# Substitutions in a nanobody designed against holo-[acyl-carrier-protein] synthase

The target was holo-[acyl-carrier-protein] synthase from Sutterellaceae.

Target sequence: MIRGIGCDVVEVSRVADVLGKHGERFVERLLTENERPLYRKRKALGDSHALAFVASRWAVKEAVSKALGTGIAEDVTFQSMEVMHNAKGAPLMLFKDPLKERLMQEGLFVHVSITDEKSVVAAFAVAEQRS

Starting nanobody, numbered sequentially rather than by an antibody scheme: QVQLVESGGGLVQAGGSLRLSCAASGYGLEIKAAGWFRQAPGKEREGVAAMLVAPDLTLYADSVKGRFTISRDKGKNTVYLQMDSLKPEDTATYYCAAILKSSGGGISEHWGQGTQVTVSS

Predicted structure:
């Protein structure tokens, strides 16, 4: 059963602007401790790789928050969502407590699709209620 | 300016079928992900069907599973909702939403303006 759908689009230039204004504090707020090593690897490859990575995580977390019905609010925070990849390289959403527990109690699973080009990332998220 | 255009709505008897279309306006646009929503008067909007291209995934609301089918055309610029075995409870305004990718590299989110589906008993 579909409980919600969300989408979001983040331009790489918007990321550059936010990092220019707030520095690495934004990255620390957006990314979990498990995501930060992935960011650092991309930053070592160059600024464009780092900006694209941040845009990707930002778009996904916004889209997922919309699919969950609240946006970034309450137990749906940048730190309660973590984007990893499965063995096939597809994005895998992981959640941290208390959000993780609530989603388990509600029987909610979240699926994401990420589409990117040179200067923009889009994310589409679906919250599925099982049984 | 890019728009999603819904069509195929109308009045149908219970047990009948309709096929809704959601077409990206403009040349060189590809739908990368899409969803169908519906809203009946006095009710909240609910998701009906979703299609992701990567990963390849389709999902349905339980109320329509087995009756409705979401698909995308070969040109990748139109998404369909085939609605079979329609019930009066399916009466609503149907909206599509999609992520569109242009041949020029732009990516954007769009919502259609809605098409009415009315199922009479």
């Amino acid at each position: 059963m579909i409980r919600g759908i969300g989408c979001d689009v983040v331009e790489v230039s918007r990321v550059a602007d936010v990092l220019g204004k707030h520095g690495e504090r934004f990255v620390e707020r957006l990314l979990t401790e498990n995501e930060r090593p992935l960011y650092r690897k991309r930053k070592a490859l160059g600024d464009s790789h780092a900006l694209a990575f941040v845009a990707s995580r930002w778009a996904v977390k916004e889209a997922v928050s919309k699919a969950l019905g609240t946006g970034i609010a309450e137990d749906v925070t940048f730190q309660s969502m973590e984007v990893m990849h499965n063995a096939k390289g597809a994005p895998l959403m992981l959640f941290k407590d208390p959000l993780k527990e609530r989603l388990m109690q509600e029987g909610l699973f979240v699926h994401v699709s990420i589409t990117d080009e040179k200067s923009v990332v889009a994310a589409f998220a679906v919250a599925e209620q099982r049984s | 300016q890019v728009q999603l255009v819904e069509s195929g709505g109308g009045l149908v008897q219970a047990g009948g079928s309709l096929r809704l279309s959601c077409a990206a306006s403009g040349y060189g646009l590809e739908i990368k992900a899409a969803g169908w929503f519906r809203q009946a008067p006095g009710k909240e909007r609910e998701g009906v069907a979703a299609m992701l291209v990567a990963p390849d995934l389709t999902l349905y609301a339980d109320s329509v599973k087995g009756r409705f089918t979401i698909s995308r055309d070969k040109g990748k610029n139109t998404v369909y909702l085939q609605m079979d075995s329609l019930k009066p409870e399916d009466t609503a305004t149907y909206y599509c939403a999609a992520i569109l990718k242009s041949s020029g590299g732009g990516i954007s989110e769009h919502w259609g303006q809605g098409t009415q589906v009315t199922v009479s008993s």

All structures and binding outcomes described here were predicted by computation, and none was measured at the bench.

1. The first mutant had arginine in place of Leu52, a CDR2 residue that lay against the target's His111, Ser113 and Phe124. It was predicted to bind worse than the starting design, which remained the parent sequence. No reliable pose emerged, but a long, charged side chain was probably a poor replacement for a compact hydrocarbon beside a phenyl ring.

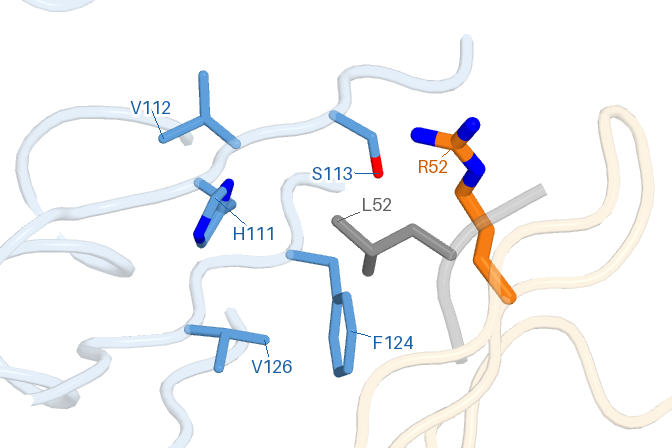
Arginine (orange) in place of Leu52 (gray), with target residues His111, Val112, Ser113, Phe124 and Val126 in blue. These views use one predicted model apiece and draw its polar contacts as dashes; only those that persist from model to model count as bonds in the text.

2. Next came glycine in place of Lys32, which reached from CDR1 to the target's Thr115. The substitution was predicted to be deleterious. The mutant could not be placed with confidence, although glycine would be expected to give up the side-chain contact and might also loosen the loop.

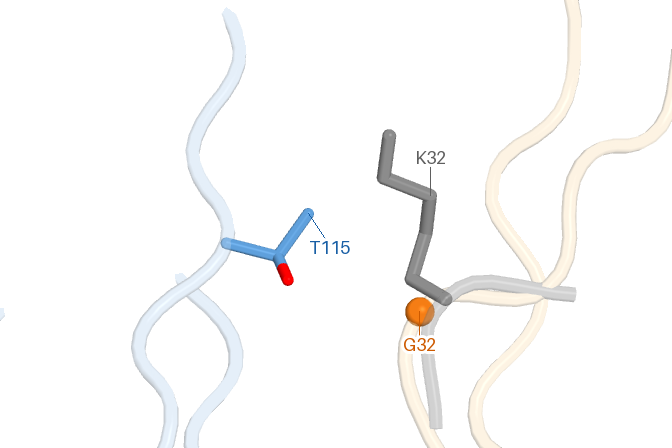
Glycine in place of Lys32, with target residue Thr115.

3. This mutant combined aspartate in place of Ala50 with arginine in place of Leu52. The alanine had touched the target's Val126, and the leucine its His111, Ser113 and Phe124. Together the substitutions were predicted to destabilize the complex severely, and the binding geometry was uncertain. Since Arg52 alone had cost less, the aspartate probably added a penalty, perhaps by pressing a carboxylate against a nonpolar surface.

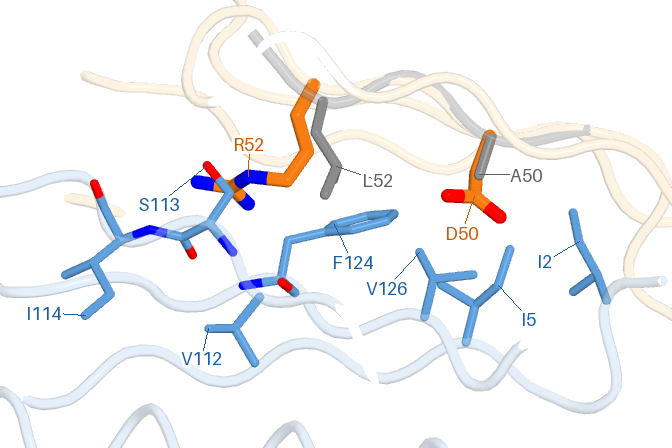
Aspartate in place of Ala50 and arginine in place of Leu52, laid onto the parent's pose, with target residues including Ser113, Phe124 and Val126.

4. Arginine was introduced in place of both Leu59 and Lys101. In CDR2, Leu59 had contacted the target's Ile2, His111, Val126 and Glu128, while Lys101 of CDR3 formed a salt bridge with its Glu117. The pair was predicted to impair binding and gave no trustworthy pose. Arginine could in principle preserve the salt bridge, so lost hydrophobic packing at position 59 was a plausible cause, but the two effects were not separated.

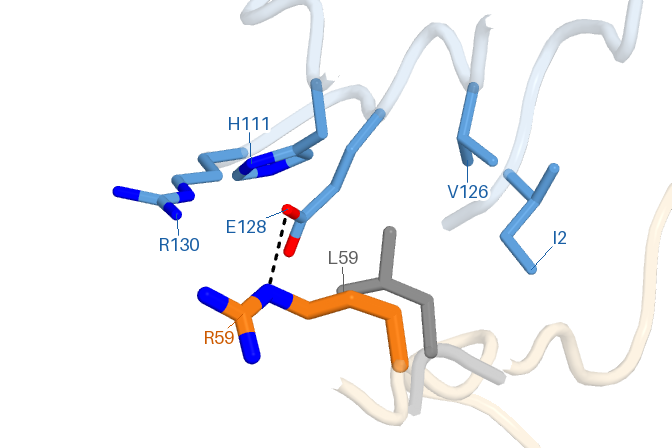
Arginine in place of Leu59, with target residues Ile2, His111, Val126, Glu128 and Arg130.

5. Tryptophan in place of Ile107 changed a CDR3 residue nestled among the target's Thr115, Asp116, Glu117, Val120 and Ala122. This mutant was predicted to bind worse. Its contacts could not be assigned, but the indole may have been too bulky for the space that isoleucine had occupied.

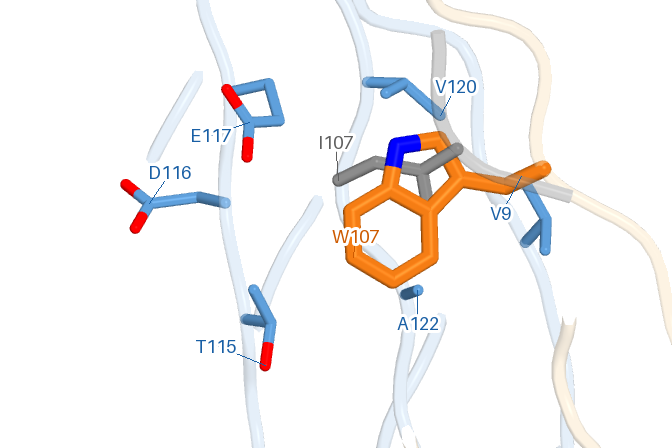
Tryptophan in place of Ile107, with target residues Val9, Thr115, Asp116, Glu117, Val120 and Ala122.

6. With tyrosine in place of Leu52, the contact with the target's His111, Ser113 and Phe124 was varied again. The substitution was predicted to destabilize the complex, and no dependable structure was obtained. Tyrosine is uncharged, so size or shape seemed a likelier common problem at this position than charge alone.

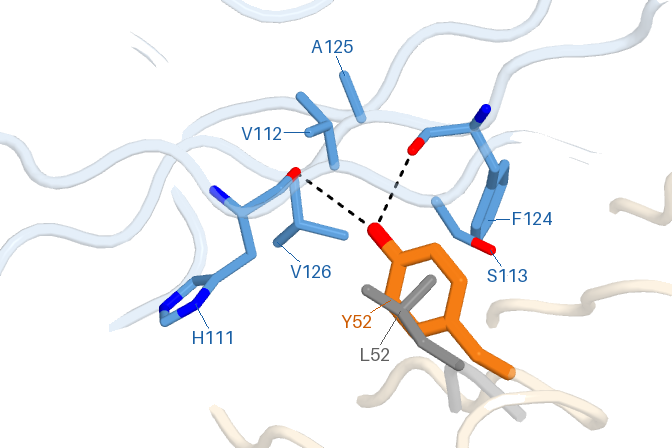
Tyrosine in place of Leu52, with target residues including His111, Ser113, Phe124 and Val126.

7. Two CDR1 neighbors changed together, with phenylalanine in place of Ala34 and arginine in place of Gly35. Both original residues had grazed the target's Phe124, and the glycine also its Ile5. The mutant was predicted to bind far worse. Its pose was unresolved, and either large side chain might have crowded the interface or disturbed the nanobody's own fold.

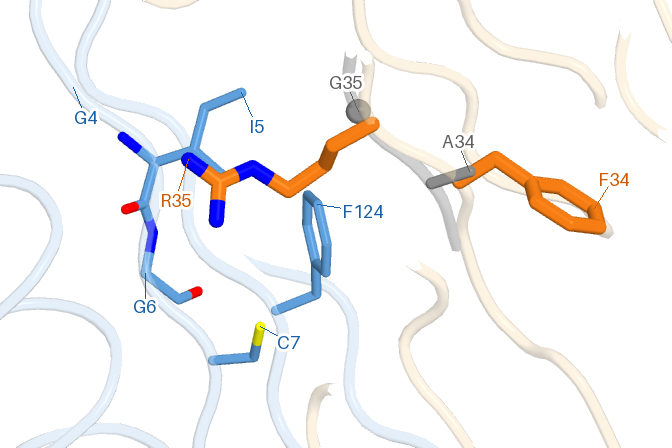
Phenylalanine in place of Ala34 and arginine in place of Gly35, laid onto the parent's pose, with target residues including Ile5, Cys7 and Phe124.

8. The next mutant carried glutamate in place of Pro55 and valine in place of Ile107. The proline, in CDR2, had only brushed the target's Val112 and Ser113, whereas the isoleucine lay against target residues 115 to 117, Val120 and Ala122. The combination was predicted to improve binding and became the parent sequence. Glu55 rested on the target's Ser113 and hydrogen-bonded to it, while Val107 kept the isoleucine's contacts except Asp116. Elsewhere in the nanobody, Tyr60 gained a main-chain hydrogen bond with target Ile2, Leu52 reached target Val126, and Lys101 met target Thr115. The nanobody's Ala54 lost its backbone hydrogen bond to Ser113, and its Ile99 left target Cys7. The new hydrogen bonds may have helped, but neither substitution could be credited alone.

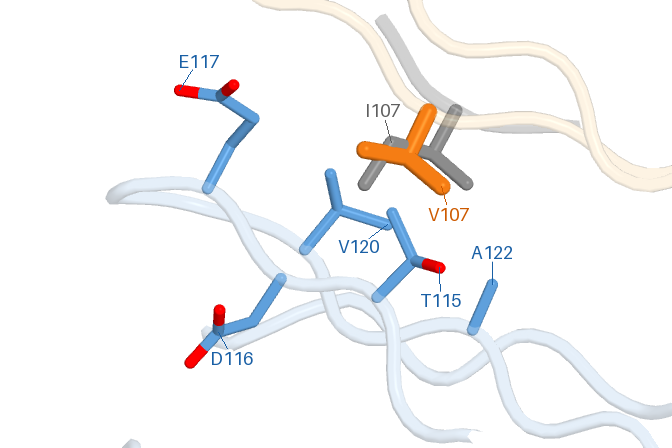
Valine in place of Ile107, with target residues Thr115, Asp116, Glu117, Val120 and Ala122.

9. Leucine in place of Ile99 altered a CDR3 side chain that sat on the target's Ala122 and Phe124. It was predicted to be deleterious. Leucine retained both contacts and added the target's Cys7 and Ala123, while the nanobody's Lys101 lost target Thr115. The contacts did not readily explain the result, though isoleucine's beta branching may have supported the local backbone better.

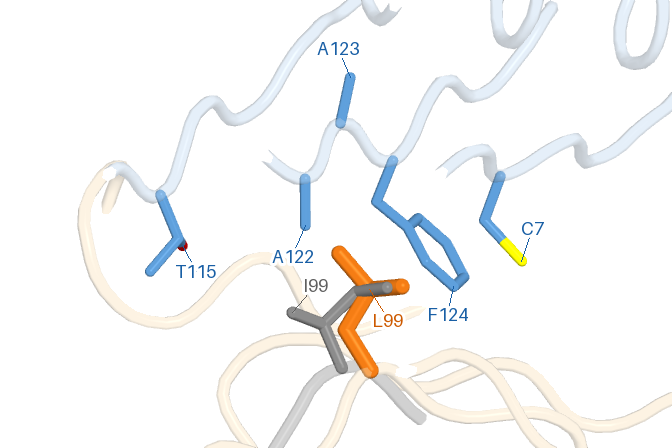
Leucine in place of Ile99, with target residues Cys7, Thr115, Ala122, Ala123 and Phe124.

10. Phenylalanine was then tried in place of Leu52, which by now touched the target's His111, Ser113, Phe124 and Val126. This was predicted to impair binding. The ring kept those partners and reached target Val112, but the nanobody's Ala50 and Lys101 came away from the target's Val126 and Thr115, respectively. As with arginine and tyrosine, the larger side chain may have kept the surfaces from seating closely.

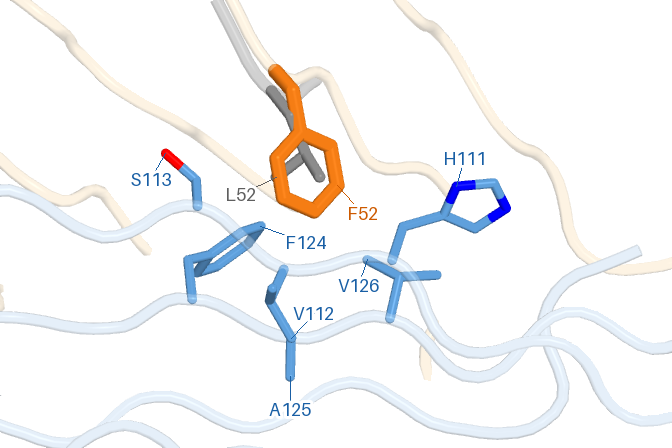
Phenylalanine in place of Leu52, with target residues including His111, Val112, Ser113, Phe124 and Val126.

11. Here the only substitution was arginine in place of Gly35, which had made glancing contact with the target's Ile5 and Phe124. It was predicted to be strongly deleterious. No convincing pose was found, but arginine evidently did not need the accompanying change at position 34 to do harm. A large cation was probably hard to accommodate against this hydrophobic patch.

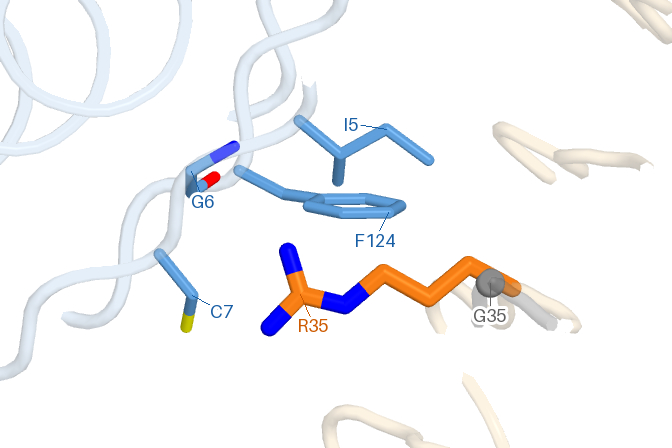
Arginine in place of Gly35, with target residues Ile5, Gly6, Cys7 and Phe124.

12. Leucine in place of Glu109 changed a CDR3 residue that leaned on the target's Cys7. The mutant was predicted to bind far better and was carried forward as the parent sequence. Leu109 extended along the target strand over Cys7, Asp8 and Val9, and the nanobody's Ile99 gained target Ala123. Its Val107 lost target Ala122, and its Lys101 gave up both packing and the salt bridge with target Glu117. Leucine probably suited the nonpolar cysteine and valine, and it also removed a negative charge near the aspartate.

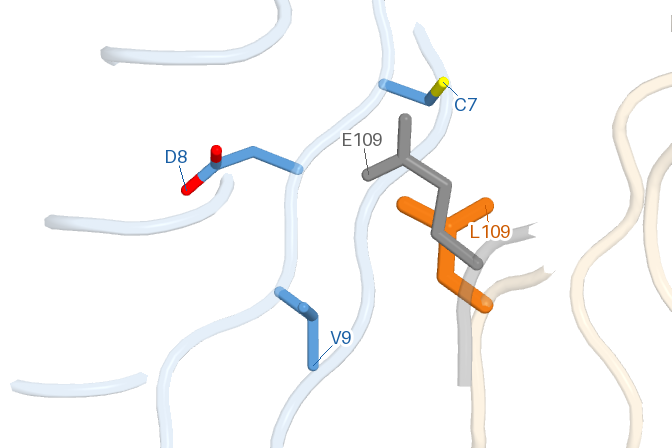
Leucine in place of Glu109, with target residues Cys7, Asp8 and Val9.

13. This mutant had asparagine in place of Lys32 and leucine in place of Glu55. The lysine had contacted the target's Thr115, and the glutamate had hydrogen-bonded to its Ser113. The substitutions were predicted to destabilize the complex. Asn32 scarcely reached Thr115, and Leu55 lost the hydrogen bond and only skimmed the target's His111 and Val112. Either loss could have been responsible.

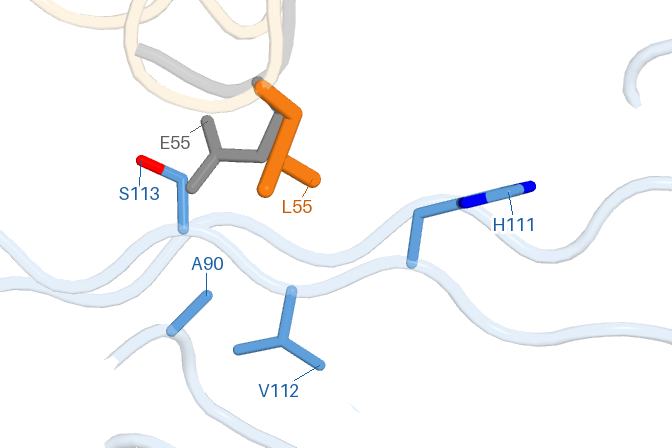
Leucine in place of Glu55, with target residues Ala90, His111, Val112 and Ser113.

14. Lysine was put in place of Gly35, now just within reach of the target's Phe124. It was predicted to impair binding greatly. Lys35 pressed against the target's Ile5 and Phe124, while the nanobody's Phe37 lost Ile5 and its Leu109 lost target Asp8. Lys101 regained its packing and salt bridge with target Glu117, and Val107 its contact with target Ala122, but these did not compensate. As with arginine, the likely trouble was bulk and charge forced into a close, nonpolar contact.

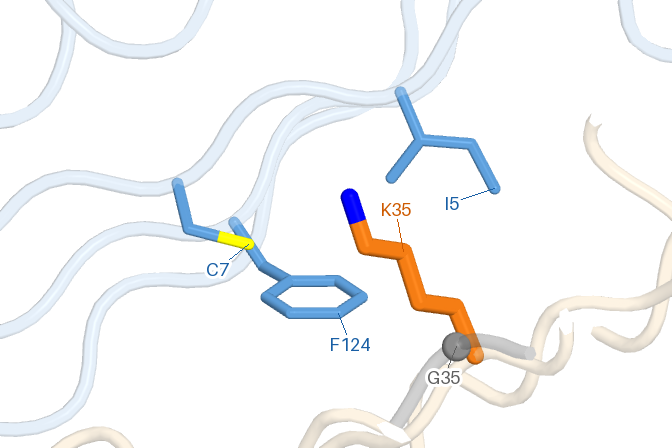
Lysine in place of Gly35, with target residues Ile5, Cys7 and Phe124.

15. Proline in place of Ala34 changed another residue with only marginal contact to the target's Phe124. The mutant was predicted to bind much worse. Proline touched Phe124 just as lightly, but the nanobody's Leu52, Ile99 and Lys101 lost the target's Ser113, Phe124 and Thr115, respectively, although the Lys101 salt bridge returned. These scattered changes suggested backbone distortion, since proline restricts the chain and lacks an amide hydrogen.

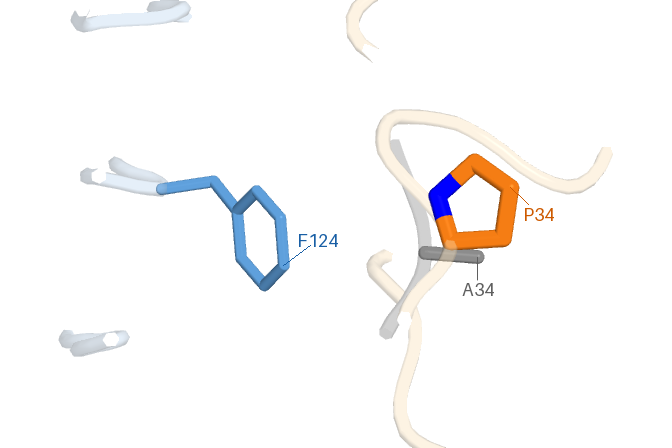
Proline in place of Ala34, with target residue Phe124.

16. Arginine was introduced in place of Gly106, a CDR3 residue that lightly touched the target's Glu117. The substitution was predicted to be beneficial and was kept. Arg106 itself made little contact with Glu117, but the backbone of neighboring Val107 gained a hydrogen bond to it, while the nanobody's Lys101 lost target Thr115. A shift in the loop or longer-range attraction to the glutamate may have helped, as no arginine salt bridge appeared.

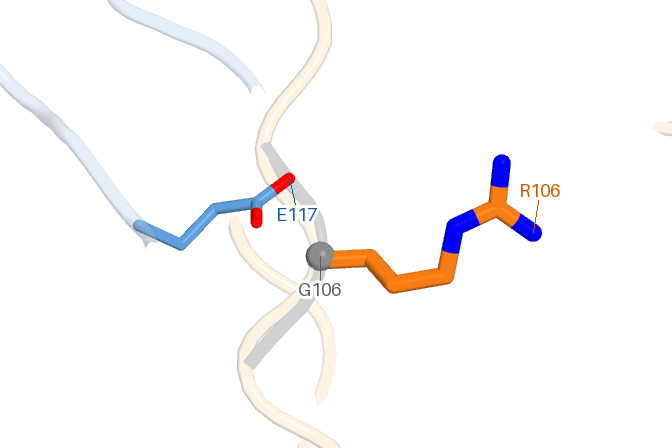
Arginine in place of Gly106, with target residue Glu117.

The best design was mutant 16, which carried Glu55, Arg106, Val107 and Leu109. It was predicted to bind far better than the starting nanobody, and its interface was modelled with confidence.

Final sequence: QVQLVESGGGLVQAGGSLRLSCAASGYGLEIKAAGWFRQAPGKEREGVAAMLVAEDLTLYADSVKGRFTISRDKGKNTVYLQMDSLKPEDTATYYCAAILKSSGGRVSLHWGQGTQVTVSS

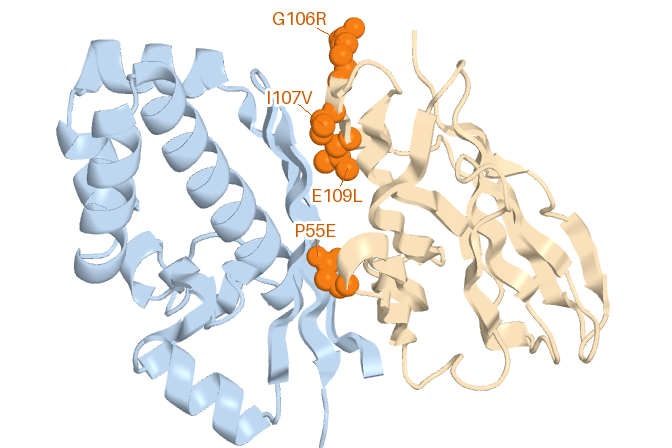
The final complex, with the target in pale blue, the nanobody in pale orange and the side chains that differ from the start as orange spheres.

Overall, the predictions favored covering the target's strands with hydrophobic side chains of moderate size. The clearest gain came from leucine at nanobody position 109, along target Cys7 to Val9. Leu52 and Ile99 flanked the target's Phe124 and outperformed every replacement tried, while Leu59 covered target Ile2 and Val126, and the framework's Phe37 and Trp111 met target Ile5 and Cys7. Around this core, the favored design had Lys32 on target Thr115, Glu55 hydrogen-bonded to target Ser113, and Arg106 and Val107 near target Glu117, though Glu55 and Val107 were only introduced as a pair. The Lys101 salt bridge appeared dispensable.

The predictions argued most strongly for keeping the nanobody's Ala34 and Gly35, avoiding proline at the first and long, charged side chains at the second. They also disfavored larger residues at position 52, tryptophan at 107, glycine at 32 and probably aspartate at 50. Extra contacts alone were a poor guide, since several side chains touched more of the target yet were predicted to weaken binding.